Nanobody design against an archaeal ThiN domain protein

The site posed a problem of mixed chemistry: a largely helical surface where acidic side chains and a lysine lay among hydrophobic residues, so a binder had to cover nonpolar surface without stranding charges. The target was the thiamine-phosphate synthase ThiN domain-containing protein of a Candidatus Methanomethylophilaceae archaeon. All structures and binding outcomes here were computed, not measured.

Target sequence: MLRKNGKPKFGSAEQMSYVLLSVMKFDPKMRCNVNLEYSAELVELMEECGLSIEYMDRKNNRKLLTGELVTATIKEVGYVPDVLVDKDKNKNEKLVRILASDPYDMLDKLESFL

Starting nanobody: QVQLVESGGGLVQAGGSLRLSCAASGRTFSDYNMGWFRQAPGKEREIVGAIMRITGRKYYADSVRGRVTISRDYAQNTVYLQMNSLKPEDTAVYYCAAARHLLYRAAGQPERYDYWGQGTQVTVSS

Predicted structure:
């Protein structure tokens, strides 16, 4: 029986392209992204499964575009995580941004918490 | 909430084969990622192989590459470990383990598994 662990969310094509382009500056192999609706419960489960998680700080970076904030986040933490949490937004816009090298790598990450 | 019982261990000559079984009771093992671990005296528990619950993807330790196959039988709620070309270095207690949520690349980390069997001894004589 499949459990509902987050609902699919899609940003505009331009936003997803900027996120991936920003990530690829640090790791060119990271070419796949899936966004799910944020919940604290989902993030806790992702961490328990072994996914690395880092938070985007929009509140202290209100002037940055999303791609710029992704860049700043990765520079601050010093590595490309599996998941970027983007929750400093309106309720229906809060996301977890899952990053992977390809669709098979993405399936490994998605199945870990489903 | 799941109980795991290993069987199939024993004494075998080097070069021989054994098939280990892990029967799951309680809930169906289709709810779990399944792993086989082993522990030799004085050594830390190490991964042998794992099978992921949704994708069916298989993970193997380099030390057993090409000699070991993990499989599942959903009708019998059983996972198997077929071991061929056995060496004295394979002597250990073999444990079955289960985890509901597990990242594939973390499949070799014993601390990620929630349920463990009591183990079955495999002894490979020269």
């Amino acid at each position: 029986m499949l459990r509902k662990n987050g609902k699919p969310k899609f940003g505009s094509a331009e936003q997803m392209s900027y996120v991936l382009l920003s990530v690829m500056k640090f790791d060119p192999k990271m070419r796949c992204n899936v966004n799910l609706e944020y919940s604290a419960e989902l993030v806790e489960l992702m961490e328990e499964c072994g996914l690395s998680i880092e938070y985007m700080d929009r509140k202290n970076n209100r002037k940055l575009l999303t791609g710029e904030l992704v860049t700043a986040t990765i520079k601050e933490v010093g590595y490309v995580p599996d998941v970027l949490v983007d929750k400093d937004k309106n309720k229906n816009e809060k996301l977890v941004r899952i990053l992977a090298s390809d669709p098979y790598d993405m399936l490994d990450k998605l199945e870990s918490f489903l | 909430q799941v109980q795991l019982v290993e069987s199939g261990g024993g004494l075998v000559q080097a070069g021989g084969s054994l098939r280990l079984s892990c029967a799951a009771s309680g809930r169906t093992f289709s709810d779990y990622n399944m792993g086989w671990f082993r522990q030799a005296p004085g050594k830390e528990r190490e991964i042998v192989g794992a099978i992921m619950r949704i994708t069916g993807r298989k993970y193997y330790a380099d030390s057993v590459r090409g000699r070991v196959t993990i499989s599942r039988d959903y009708a019998q709620n059983t996972v198997y470990l077929q071991m061929n070309s056995l060496k004295p270095e394979d002597t250990a207690v073999y444990y079955c383990a289960a985890a509901r949520h597990l990242l594939y690349r973390a499949a070799g980390q014993p601390e990620r598994y929630d349920y463990w069997g009591q183990g079955t001894q495999v002894t490979v004589s020269s």

Numbering ran sequentially along each chain, not by an antibody scheme. Every edit was made in the binder, on the best design so far, called the template.

In round 1, the binder carrying R53M/L102R/L103M showed a large predicted loss of affinity against the template. Binder R53, L102 and L103 had hydrogen-bonded to the backbone of target L114, S112 and C49, respectively. Methionine could not replace the arginine's polar group, and no reliable pose emerged.

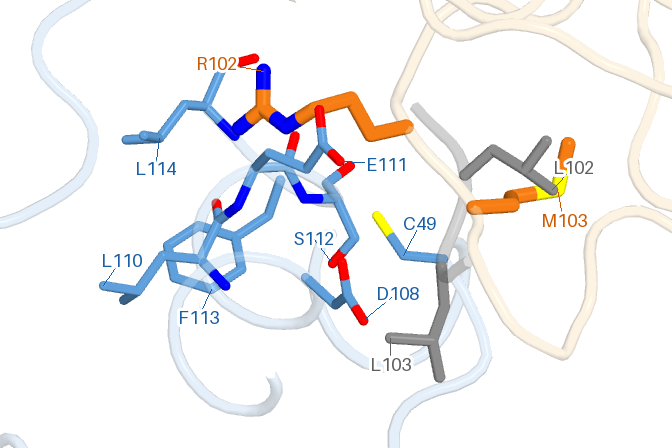
L102R/L103M laid onto the template pose near target C49 and S112, with old side chains gray, new ones orange and target residues blue. These views use one predicted model apiece and draw its polar contacts as dashes; the text goes by what most predictions agree on, which may be fewer bonds.

Round 2 tried R53M/T55S/R57I; predicted affinity fell sharply. The edits removed both CDR2 arginines, one bonded to target L114 and the other salt-bridged to target D108. Their nonpolar replacements could do neither job, a plausible reason the pose became uncertain.

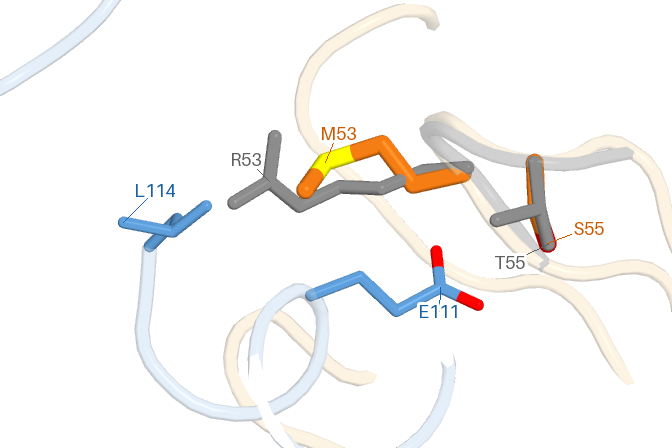
T55S/R53M laid onto the template pose near target E111 and L114.

With T55I/L103P in round 3, affinity was expected to drop steeply. Isoleucine lacked the hydroxyl that binder T55 offered target E111, while proline removed a backbone NH where the binder had bonded to target C49. The model found no convincing placement.

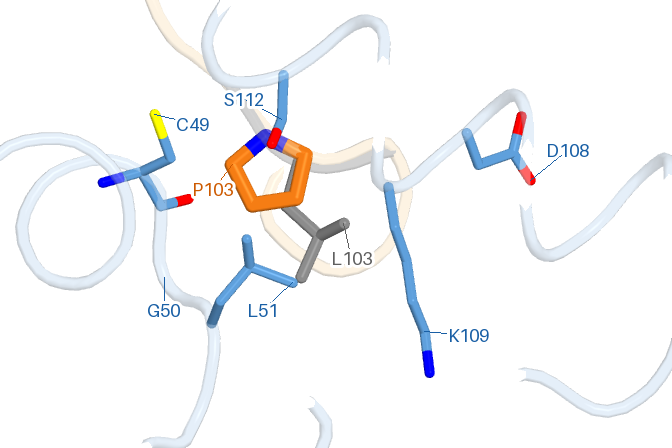
L103P laid onto the template pose near target C49, L51 and K109.

Introducing H101R/L103G in round 4 greatly lowered predicted affinity. Binder H101 had rested against target L45, C49 and F113, and binder L103 against target L51, K109 and S112. Glycine left nothing to fill the latter space, though without a dependable pose neither edit could be singled out.

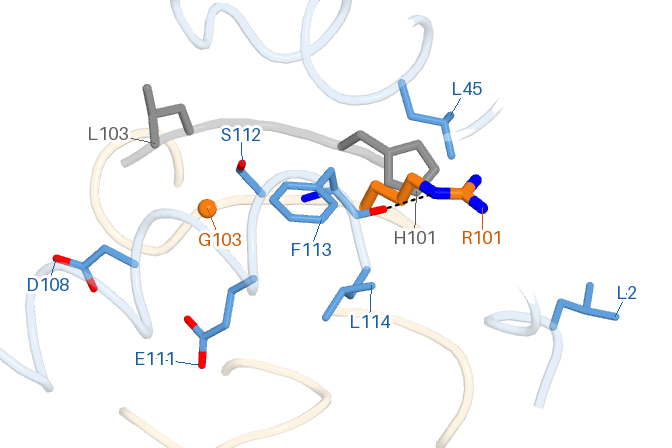
H101R/L103G with target L45, S112 and F113.

In round 5, the L102A/L103S/Y104R variant's modelled binding fell far short of the template's. Two CDR3 leucines shrank, and the tyrosine lying against target D108 became charged. No pose was trustworthy; the loss of nonpolar bulk was one possible cause.

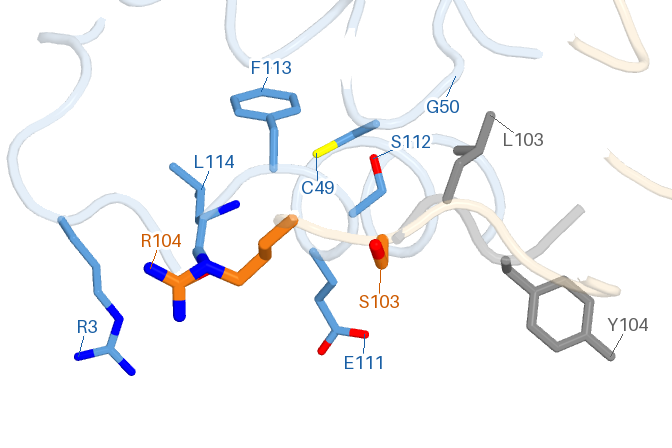
L103S/Y104R with target C49, E111 and S112.

Compared with the template, round 6's M52N/R112K showed a large loss of computed affinity. Binder M52 had lain against target E111, and binder R112 had hydrogen-bonded to the backbone of target E48. Both replacements were shorter, and the binding mode was left unresolved.

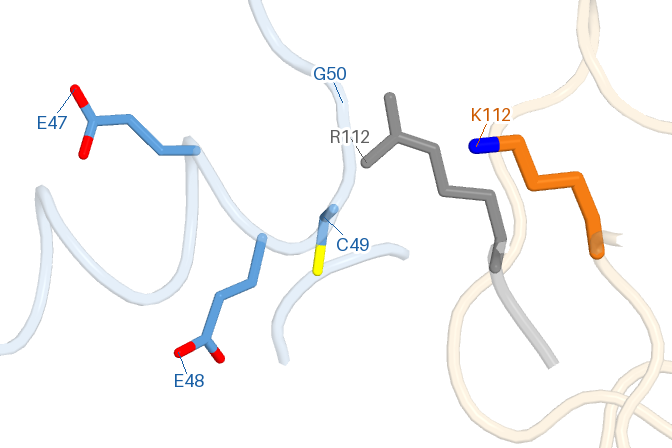
R112K with target E48, C49 and G50.

Round 7 tested I54T/Y104N/R105T; predicted affinity decreased sharply. Small polar residues replaced the binder's packing against target E111, L114 and D108 and its salt bridge to target D82. With so much changed and no credible pose, the cause could not be narrowed.

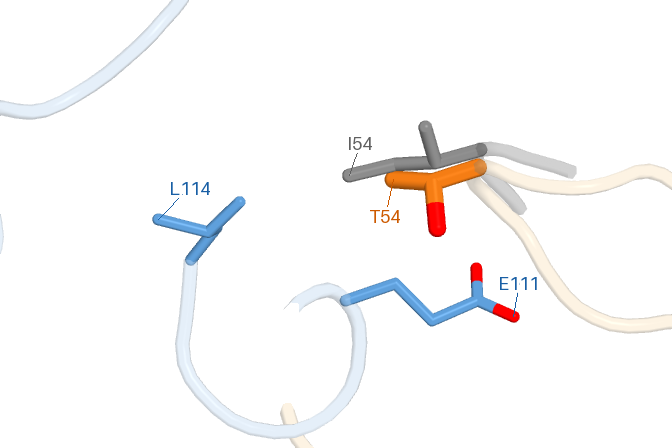
I54T laid onto the template pose near target E111 and L114.

Given I54V/T55D/A106S in round 8, affinity was expected to fall a long way. Binder A106 had only grazed target C49, but valine trimmed the side chain covering target L114, and aspartate put a negative charge beside target E111. Repulsion may explain why no pose settled.

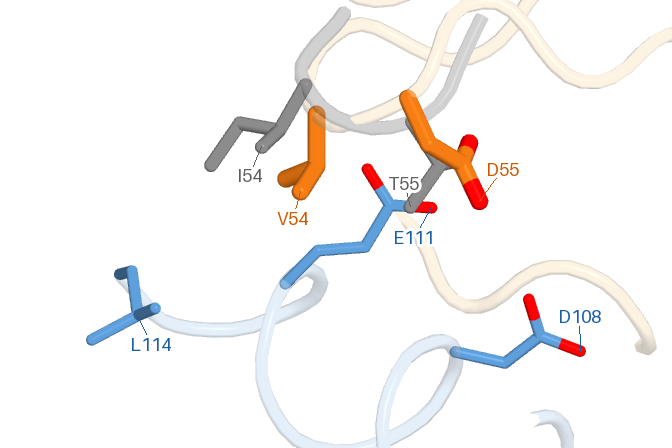
T55D/I54V laid onto the template pose near target D108, E111 and L114.

Introducing T55S/R112L in round 9 lowered predicted affinity. Serine kept both hydrogen bonds to target E111 but lost threonine's packing, and leucine gave up the bond to the target E48 backbone. Binder M52 and R57 also stopped packing against target E111 and D108, suggesting a looser fit.

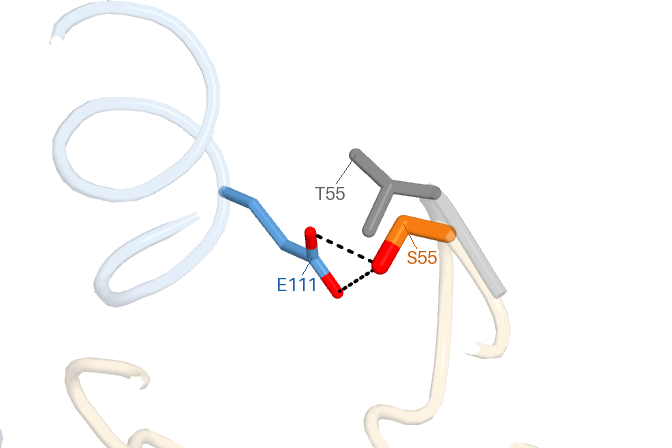
T55S with target E111.

The T55N/L103F variant of round 10 badly underperformed the template in modelled binding. Asparagine altered the polar group facing target E111, and a rigid ring replaced the leucine beside target L51 and K109. Either might have fitted poorly, but no firm pose was available to check.

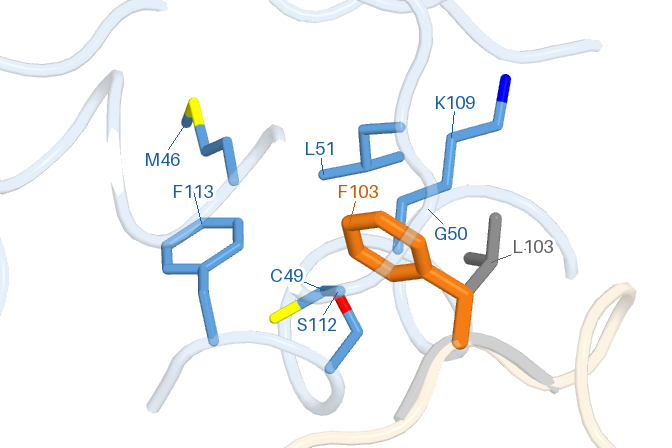
L103F laid onto the template pose near target C49, L51 and K109.

In round 11, the binder carrying H101R/Y104R showed a predicted gain in affinity and became the template. Binder R101 kept histidine's packing on target L45, C49 and F113, while its backbone hydrogen-bond partner moved from target S112 to F113. Binder R104 stayed against target D108 and added a salt bridge, though binder M52 lost its packing on target E111. Arginine's long stem and charged tip apparently suited both places. Each edit had earlier fared poorly alongside a change at binder L103, which cast suspicion on losing that leucine.

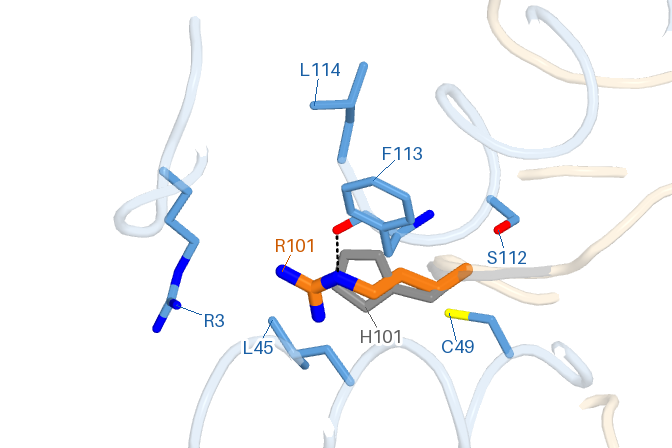
H101R with target L45, C49 and F113.

Round 12 tried I54F/R104Y/R112G; predicted affinity dropped far below the template's. Tyrosine gave up the salt bridge to target D108, and glycine lost touch with the target. Phenylalanine packed on target L107 and E111 instead of E111 and L114, and CDR2 lost its hydrogen bonds to the latter pair. New contacts, including a salt bridge from binder R53 to target E111, apparently did not compensate.

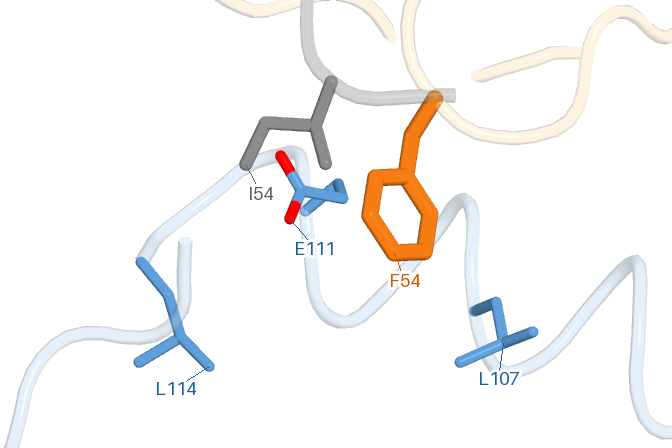
I54F with target L107, E111 and L114.

With T55R/L102H/L103Y in round 13, affinity was expected to decline steeply. Bulkier side chains entered three positions whose backbones had bonded to target E111, S112 and C49. Crowding was a reasonable guess, since no reliable pose formed.

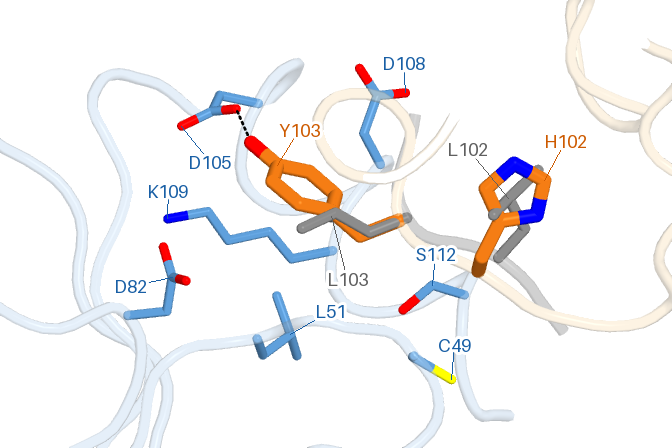
L103Y/L102H with target C49, L51, K109 and S112.

Introducing A106L/R112K in round 14 raised predicted affinity, and both edits were carried forward. Leucine packed on target G50, which alanine had only brushed; a glycine leaves room for such a neighbor. Lysine lost the hydrogen bond to target E48, and binder L103 lost its backbone bond to target C49, so the contacts only partly explained the gain. R112K's tolerance here made M52N the likelier problem in round 6.

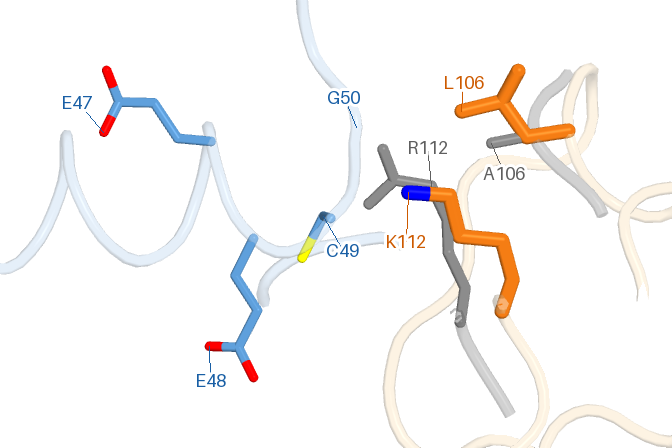
R112K/A106L with target E48, C49 and G50.

In round 15, the N33Y/R53S variant's modelled binding trailed the template's by a wide margin. A large ring replaced a CDR1 residue that only skimmed target E111, and serine was probably too short to inherit arginine's bond to target L114. The pose was indeterminate.

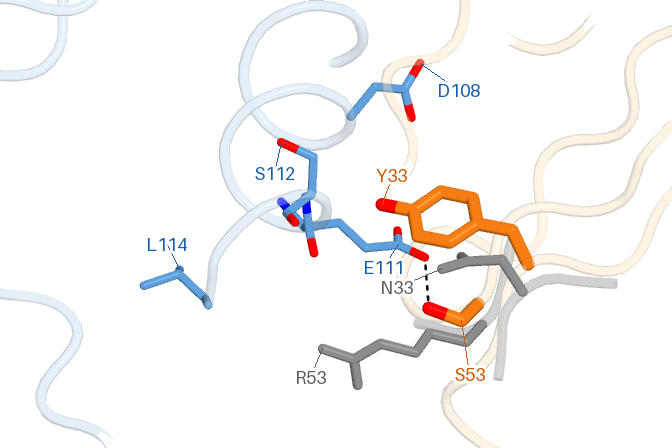
N33Y/R53S with target E111, S112 and L114.

Against the template, round 16's I54K/L102G showed a large predicted loss of affinity. Lysine put a charge where isoleucine had packed on target E111 and L114. Binder L102 by then made little contact with target S112, but glycine may have loosened CDR3. No convincing pose resulted.

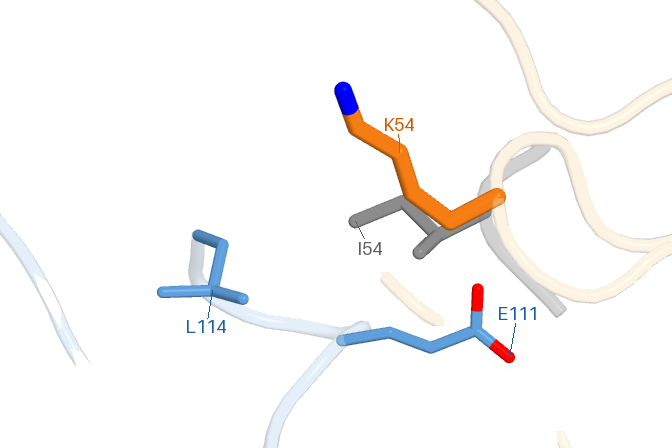
I54K laid onto the template pose near target E111 and L114.

Round 17 tested N33S/T55S/Q109L; predicted affinity increased, making this the template. Binder S55 kept one hydrogen bond to target E111 but lost the backbone bond and packing, while binder R57 gained packing on target Y104. Neither binder S33 nor L109 held a steady target contact, so the interface offered little explanation, and no single edit could be credited.

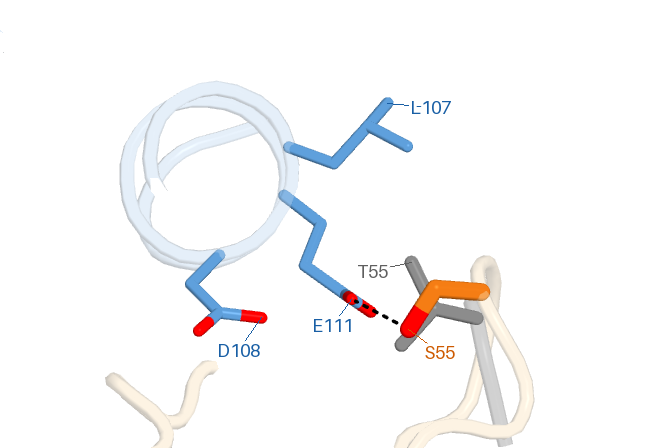
T55S with target L107, D108 and E111.

Given I54Y/R57K/L103F in round 18, affinity was expected to fall sharply. The pose shifted: tyrosine moved onto target Y104, L107 and D108, lysine paired with target D105 instead of D108, and phenylalanine reached target G50 and D82 but left S112. Binder R53 and S55 lost their bonds to target L114 and E111. The larger rings may have pushed the binder out of register.

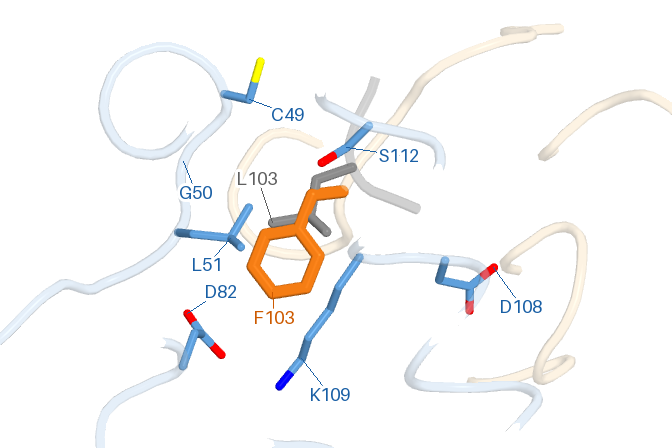
L103F with target G50, L51, D82 and K109.

In round 19, the R57S/L102Y/L103F variant's predicted binding was far weaker than the template's. Serine removed the salt bridge to target D108 and the reach toward target Y104, while two rings replaced the CDR3 leucines near target S112. No dependable pose remained.

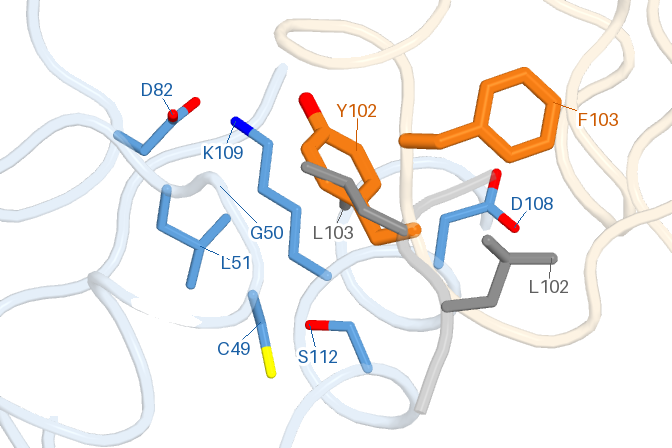
L103F/L102Y laid out with target L51, K109 and S112.

The best design came from round 17 and carried N33S/T55S/H101R/Y104R/A106L/Q109L/R112K. It had a confidently modelled interface and was predicted to bind far better than the start.

Final sequence: QVQLVESGGGLVQAGGSLRLSCAASGRTFSDYSMGWFRQAPGKEREIVGAIMRISGRKYYADSVRGRVTISRDYAQNTVYLQMNSLKPEDTAVYYCAAARRLLRRLAGLPEKYDYWGQGTQVTVSS

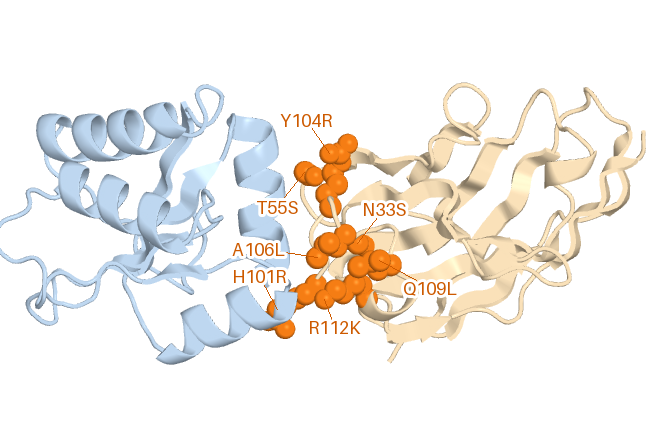
The whole final complex, with the target pale blue, the binder pale orange and side chains that differ from the start as orange spheres.

The predictions favored positive charge facing the target's acids: binder R57 and R104 at target D108, and binder R105 at target D82, despite the nearby target K109. They also favored binder R101 lying across target L45, C49 and F113. In CDR2, the preferred arrangement had binder R53 bonded to the target L114 backbone, with M52, I54 and a small hydroxyl residue at 55 gathered around target E111.

Aliphatic side chains of moderate size were favored at binder I54 and L103, the latter against target L51, K109 and S112. Every variant that replaced either, whether with something smaller, charged or aromatic, had much weaker predicted binding, as did those altering binder R53, R57 or L102. The predictions therefore argued against those changes and against an acid beside target E111, though edits always came in groups and no position was tested alone.